Researcher: The target is macrophage migration inhibitory factor from Anura.

Target sequence: MPIFTLYTNVCQSAVPPSLMSDLCLLLEKAMDVPAKHFVISIHTDQQMTFGNTSDPCAVCSLHSIGKLGDPHNENYSKLLCDILNKKLHIPPERIYINFVQVKSGNVGWNSITMAKVDL

Starting minibinder: NMNENVPKKQAEKEFDEVEKEFEELQKIIEERGIAEDNEAYIAFEFLLFLLAIYYSPFKRKGKIEKADMKEFKKDANKAIRLIKRLLAQ

The predicted pose of the binder on its target:
């Protein structure tokens, strides 16, 4: 159930076509969760400021049932900042990433919640 | 062929093995009053997620592909080992 959302003021034309698949492979390896369970969304051309400037920046979230917390979040922050710096030229100090541990009962899927196992 | 289904009775047995481990871990977590921000609790939530996405559809459809069963067993067993290690600390 990992859900990764990226919001950035970087223009769509500056986004490598491979960024979506690169993020998917990176997170699959780092989180040890098969890619088929991910949702990744990338939102470019956003009206954003970071520290009162419109220089390249990003705000991200990674929601997940499990696979988050110490020491995992520091590793994810490094890997995500590295790829966004390399691929979108966003300085790591202009990237915020929200790591959100979600309870299985607070995730809807397939007309149920993830806590509702029909055993 | 990995696109083939696991025989239904074999799939039921393999899910039952994981479900038994899940129930034992659930009991320990409840008895110790382990908090929701604890690493062991968080890892247990991931095991519950795996049961929701693999076992619930199997119970409704009566079938699961060999590739999916292999993936489920791999990830569920990893989760169980992690939870047990964290609970032993």
């Amino acid at each position: 159930m990992p859900i990764f959302t990226l919001y950035t003021n970087v223009c769509q034309s500056a986004v490598p076509p491979s960024l979506m698949s690169d993020l998917c492979l990176l997170l699959e390896k780092a989180m040890d969760v098969p890619a088929k369970h991910f949702v990744i969304s990338i939102h470019t051309d956003q009206q954003m400021t970071f520290g009162n400037t419109s220089d390249p920046c990003a705000v991200c979230s990674l929601h997940s049932i499990g696979k988050l917390g110490d020491p995992h979040n520091e590793n994810y922050s490094k890997l995500l900042c590295d790829i966004l710096n390399k691929k979108l030229h966003i300085p790591p100090e202009r990237i915020y990433i929200n790591f959100v541990q979600v309870k299985s009962g607070n995730v809807g899927w397939n007309s149920i919640t993830m806590a509702k196992v029909d055993l | 062929n990995m696109n083939e289904n696991v025989p239904k009775k074999q799939a039921e047995k393999e899910f039952d093995e994981v479900e038994k481990e899940f129930e034992e871990l659930q009991k320990i977590i409840e008895e110790r009053g382990i908090a929701e921000d604890n690493e062991a609790y968080i890892a247990f939530e991931f095991l519950l997620f795996l049961l929701a996405i693999y076992y619930s559809p199997f119970k409704r459809k009566g079938k699961i592909e060999k590739a999916d069963m292999k993936e489920f067993k791999k990830d569920a067993n990893k989760a169980i080992r992690l939870i047990k290690r964290l609970l032993a600390q």

Modeller: All structures and outcomes here are computed predictions, plausible but unconfirmed by measurement.

Researcher: What does D75L do in the binder's third helix?

Modeller: It is predicted to stabilize the complex. Aspartate only grazes the target's P34, whereas leucine packs against both P34 and D32, probably because a nonpolar side chain suits the proline ring and removes a negative charge beside an acid. This design becomes the baseline, the best so far, on which substitutions are made and judged.

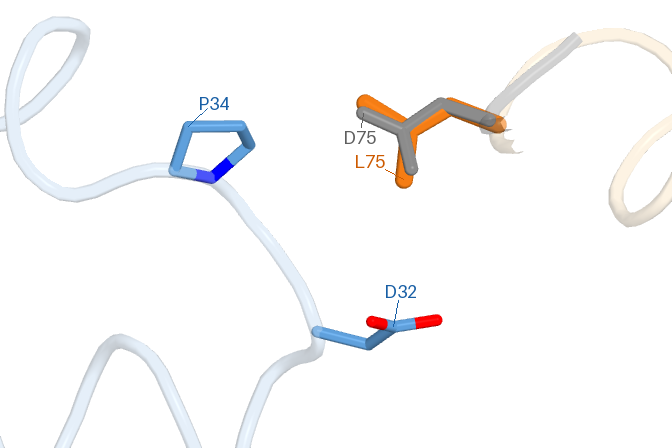
D75L beside target D32 and P34, with the old side chain gray, the new one orange and target residues blue. Dashes in these pictures mark polar contacts in a single prediction; only those that persist from model to model count as bonds in the text.

Researcher: What about F46G, in the second helix?

Modeller: The prediction is strong destabilization, so F46 stays. Its ring rests against target V33 and K67, and with glycine the binder cannot be placed reliably. Removing the side chain presumably leaves that surface uncovered.

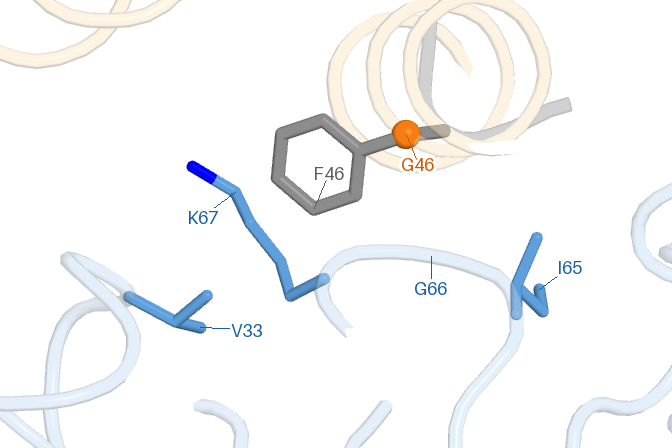
F46G with target V33, I65, G66 and K67.

Researcher: And R60N, farther along that helix?

Modeller: Predicted stability is about the same, and the baseline keeps R60. Arginine and asparagine both merely brush target N110, so there seems to be little to lose.

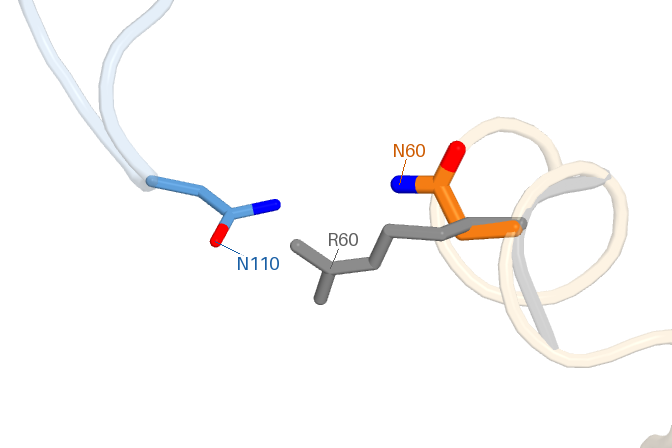
R60N beside target N110.

Researcher: How does L51H+Y54H+E71R fare?

Modeller: It is predicted to destabilize the complex greatly and is set aside. In the baseline's second helix, L51 grazes target V117, and Y54 packs against and hydrogen-bonds to target H37. In the third, E71 lies against target P34 and forms a salt bridge with K36. Arginine could repel that lysine, but the design has no dependable pose, and no single substitution can be blamed.

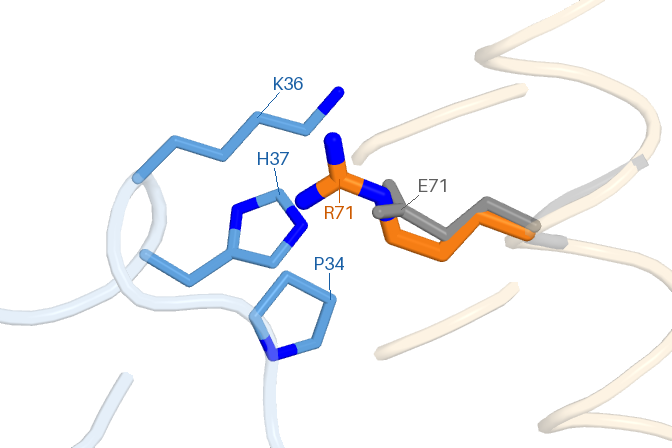
E71R, laid onto the baseline's pose, with target P34, K36 and H37.

Researcher: What happens with E45Q+F46M?

Modeller: Marked destabilization is predicted, leaving the baseline as it is. Binder E45 hydrogen-bonds to target S104, including its backbone, while F46 covers target V33 and K67. Glutamine may be a weaker acceptor, and methionine lacks a flat ring, though the binding geometry is now uncertain and their effects cannot be separated.

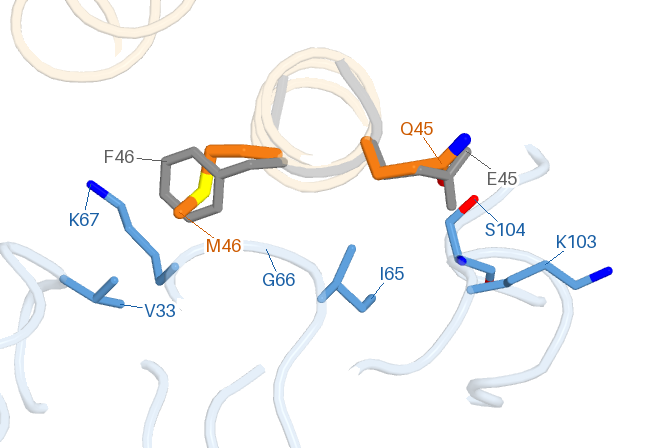
E45Q+F46M, laid onto the baseline's pose, with target V33, K67, S104 and their neighbours.

Researcher: Does R60H make a difference?

Modeller: It leaves predicted stability essentially unchanged and is not kept. A glancing contact with target N110 gives way to an equally faint one with target D118.

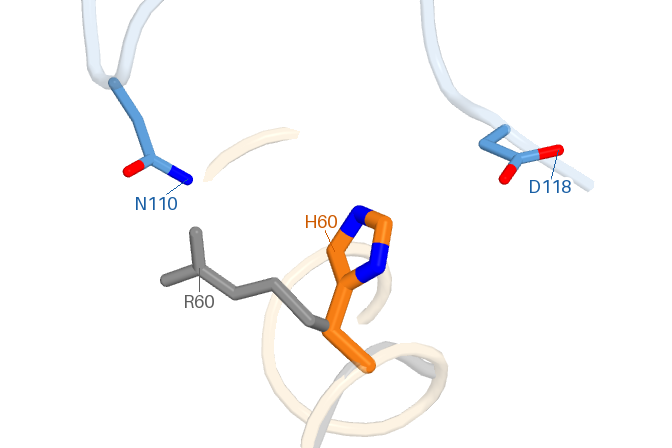
R60H with target N110 and D118.

Researcher: And R60P+L75A?

Modeller: This pair is expected to destabilize the complex severely and is dropped. Neither position retains a steady contact, so the light touch on target N110 and the packing against D32 and P34 are gone. Alanine is probably too short to replace leucine, and proline may distort the second helix; either could contribute.

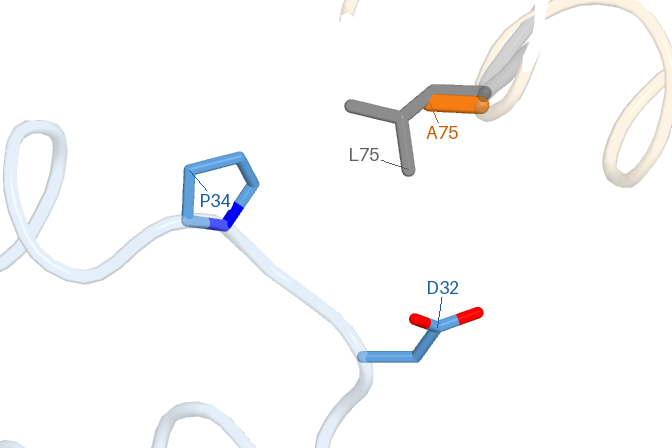
L75A beside target D32 and P34.

Researcher: What does I42Y+E45Y do near the start of the second helix?

Modeller: It strongly destabilizes the modelled complex, so neither is adopted. Binder I42 fits against target G66 and Q101, and E45 hydrogen-bonds to target S104. No reliable arrangement emerges with the tyrosines, whose rings may crowd this patch or disrupt those bonds.

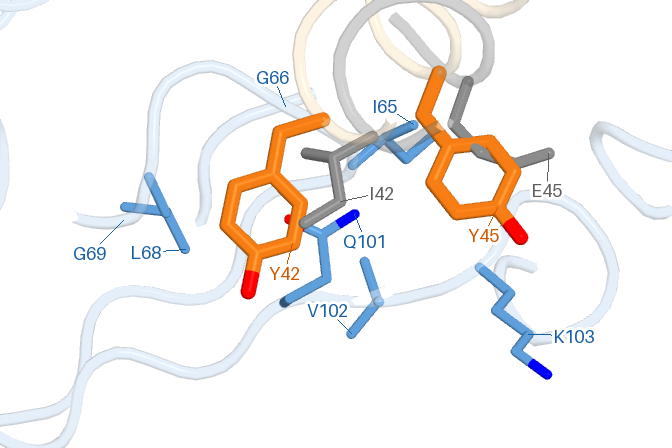
I42Y+E45Y with target residues including I65, G66, Q101 and K103.

Researcher: How about E36G+L48F+A52L?

Modeller: A large destabilization is predicted, and the baseline stands. E36, in a binder loop, forms a salt bridge with target K103. On the second helix, L48 meets target S104 and A115, and A52 sits against target M114. The new contacts are uncertain, but glycine cannot form the bridge, and the larger side chains may not fit.

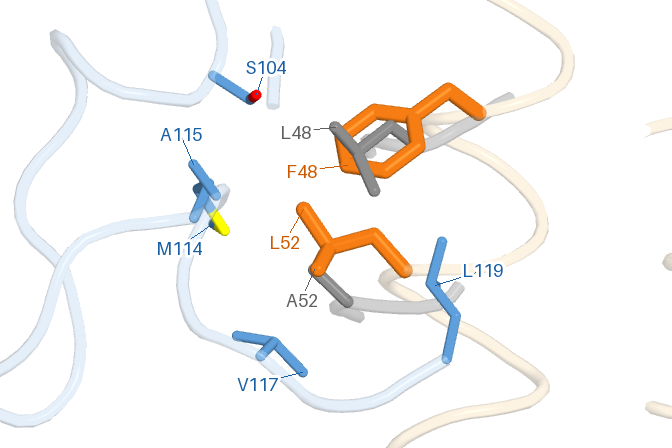
L48F+A52L with target S104, M114, A115, V117 and L119.

Researcher: What is the effect of F46V?

Modeller: Valine is predicted to destabilize the complex sharply, so phenylalanine remains. As with glycine, the binder finds no convincing placement. Being nonpolar is apparently not enough: a short, branched side chain probably cannot span target V33 and K67 as the ring does.

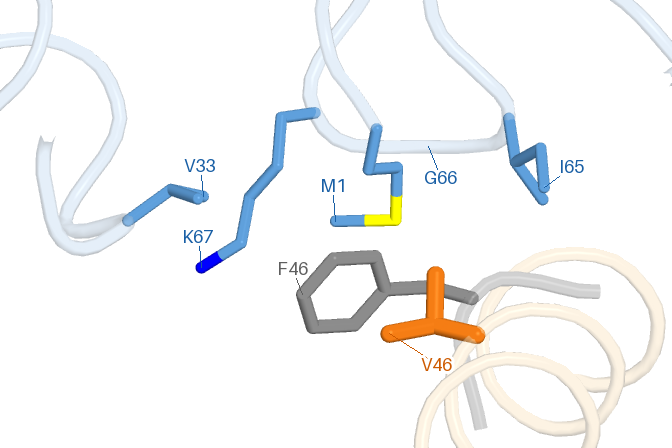
F46V with target M1, V33, I65, G66 and K67.

Researcher: And E19K, in the first helix?

Modeller: It is predicted to stabilize the complex and joins the baseline. Glutamate has no lasting target contact, whereas lysine packs against target L119 and hydrogen-bonds to its backbone. A positive hydrogen-bond donor plausibly suits this end of the target chain, which also carries the acidic D118.

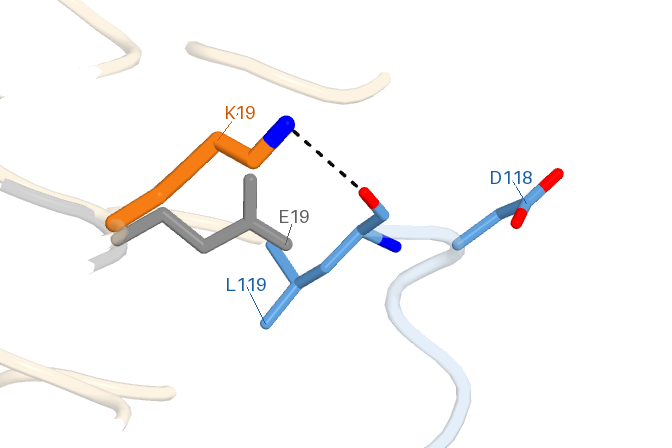
E19K beside target D118 and L119.

Researcher: What if that lysine becomes arginine, K19R?

Modeller: The modelled complex is about equally stable, and K19 stays. Arginine keeps the hydrogen bond to the backbone of target L119 without the packing, suggesting that either positive donor serves.

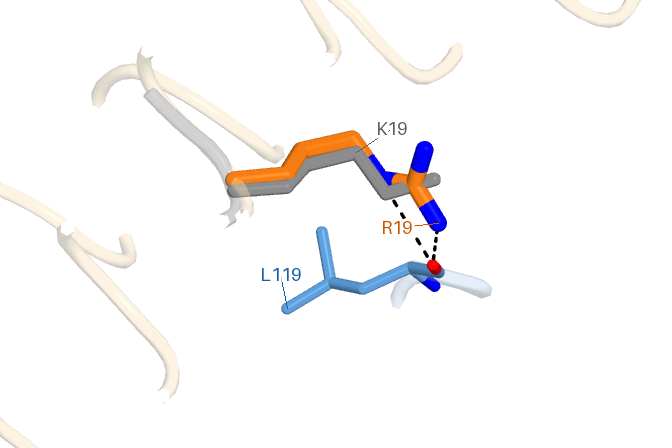
K19R beside target L119.

Researcher: What about I53S, in the second helix?

Modeller: It is predicted to be roughly neutral, so the baseline is unchanged. Isoleucine packs against target H37 and W109, while serine only skims those residues and M114. Binder Y54 gains packing against target K36, which may offset the loss.

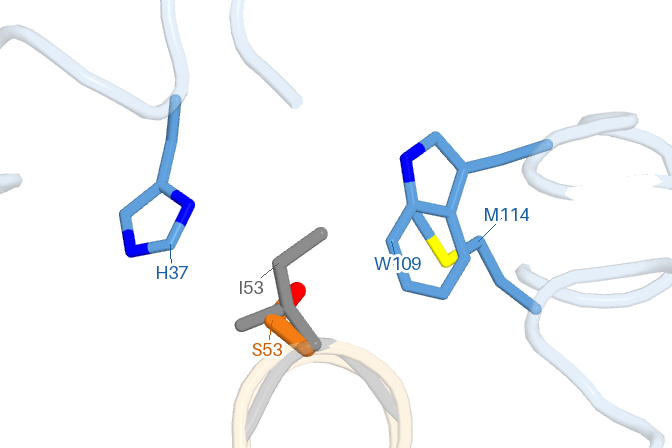
I53S with target H37, W109 and M114.

Researcher: How does E23R+I53S+K74R compare?

Modeller: Together they are predicted to stabilize the complex, and all are carried forward. Binder positions 23 and 74 previously lack steady contacts. Now R23, on the first helix, hydrogen-bonds to the backbone of target L119, and R74, on the third, forms a salt bridge with target D32. Serine again loosens contact with target H37 and W109 as binder Y54 meets target K36. Since I53S alone is neutral, the gain likely involves one or both arginines.

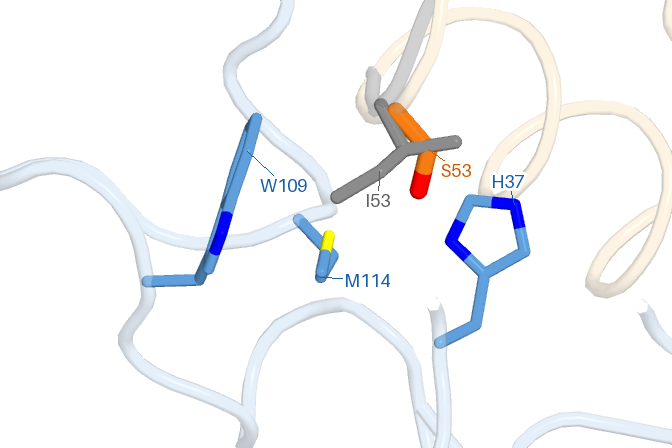
I53S in the combined design, with target H37, W109 and M114.

Researcher: What comes of F22A+S56V?

Modeller: The pair stabilizes the predicted complex and makes the new baseline. On the first helix, alanine still packs against target L119, as phenylalanine does. On the second, serine's faint contacts with target W109, I112 and V117 give way to valine packing against I112, a reasonable nonpolar match.

Other contacts shift too. Binder K19 moves its hydrogen bond from the backbone of target L119 to that of D118, binder R23 gains packing against L119, and binder R60 bonds to the backbone of target N110. Binder L48 and L51 lose packing against target A115 and L119, respectively. Neither substitution can take the credit alone.

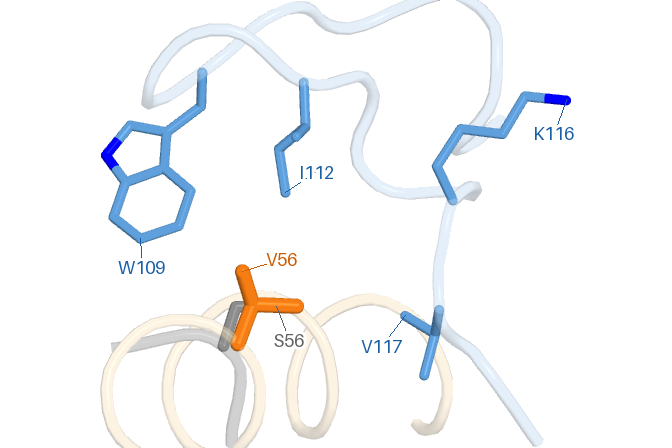
S56V with target W109, I112, K116 and V117.

Researcher: And R23K+S53E+R74E?

Modeller: That design is predicted to destabilize the complex and is not retained. Lysine hardly reaches target L119, losing arginine's hydrogen bond and packing, and binder E74 loses the salt bridge to target D32. Binder E53 packs more than serine against target H37, W109 and M114, but puts a charge on a largely nonpolar patch. Any of these changes might carry a cost.

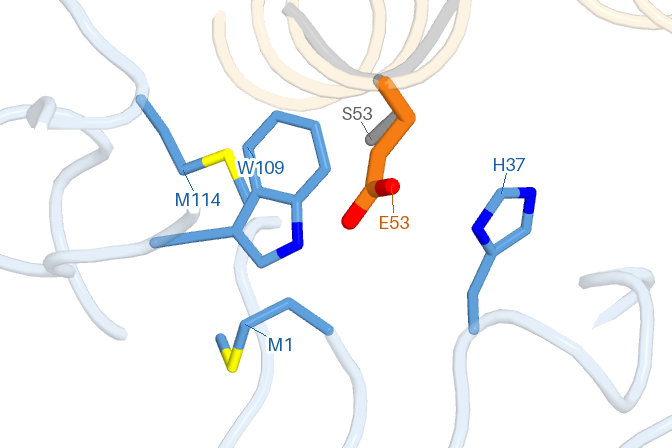
S53E with target M1, H37, W109 and M114.

Researcher: What does E39K+F46Y+F49M do along the second helix?

Modeller: It destabilizes the computed complex, so the baseline holds. Binder position 39 only grazes target D70 with either charge. Y46 keeps target K67 but loses V33, and M49 keeps target I65 and M114 but loses M1 and H37. Binder L48 gains contact with target L119. Reduced packing at 46 and 49 is a plausible cause, though neither change is isolated.

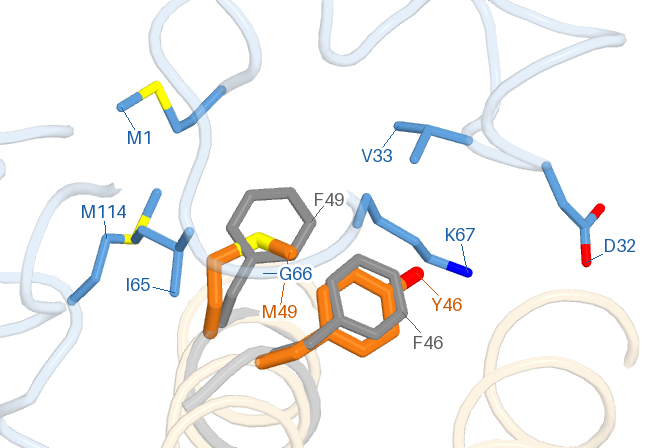
F46Y+F49M with target residues including M1, V33, I65, K67 and M114.

Researcher: How does S53V fare?

Modeller: Predicted stability hardly moves, and S53 stays. Valine packs against target H37, W109 and M114, which serine only brushes. The contacts do not explain why this brings no benefit, but it echoes the tie between isoleucine and serine.

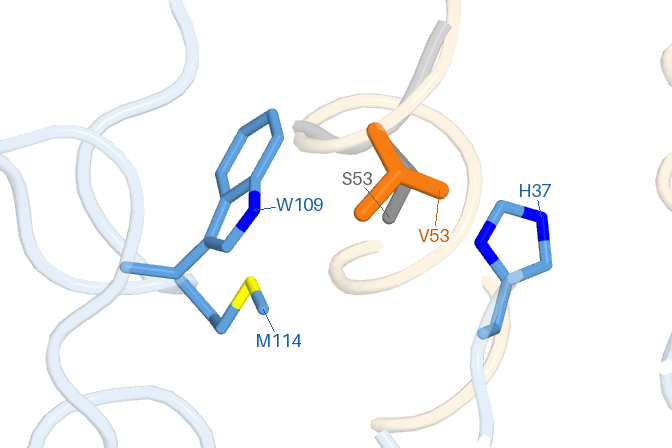
S53V with target H37, W109 and M114.

Researcher: What about K19R on this baseline?

Modeller: No appreciable change in stability is predicted, so lysine is retained. Arginine preserves the hydrogen bond to the backbone of target D118 and trades packing against L119 for a salt bridge with D118. Binder L48 also picks up target L119. These changes appear to balance.

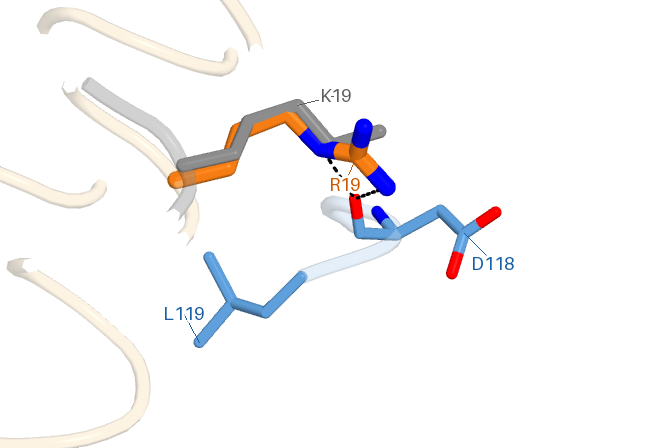
K19R beside target D118 and L119.

Researcher: Which design is best overall?

Modeller: The one carrying E19K+F22A+E23R+I53S+S56V+K74R+D75L. It is predicted to form a far more stable complex than the starting binder, with a confidently modelled interface.

Its sequence is: NMNENVPKKQAEKEFDEVKKEARELQKIIEERGIAEDNEAYIAFEFLLFLLASYYVPFKRKGKIEKADMKEFKRLANKAIRLIKRLLAQ

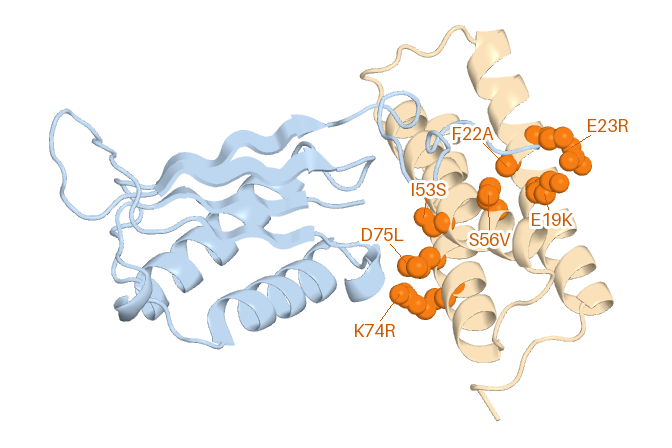
The whole final complex, with the target pale blue, the binder pale orange and side chains that differ from the start as orange spheres.

Researcher: What does this target want from a binder?

Modeller: The predictions favor an aromatic centre on the binder's second helix: F46 against target V33 and K67, F49 against target M1, H37, I65 and M114, and Y54 against target K36 and H37. The evidence is clearest for F46, the only one substituted alone. Around them, they favor compact nonpolar side chains, with binder I42, A52 and V56 meeting target Q101, M114 and I112, respectively, and a leucine at 75 against target P34.

At the edges, they favor complementary charges and hydrogen bonds. Binder K19 and R23 reach the target's D118 and L119, and binder R74 and K78 pair with target D32. Among the binder's acids, E36 pairs with target K103, D68 and E71 pair with target K36, and E45 hydrogen-bonds to target S104.

Binder position 19 accepts lysine or arginine, 53 accepts isoleucine, serine or valine, and 60 tolerates asparagine or histidine in an early baseline. The predictions argue against shrinking F46. With less certainty, because these substitutions come in groups, they also disfavor extra bulk at 42, 45, 48 and 52, charge reversal at 71 or 74, and proline at 60.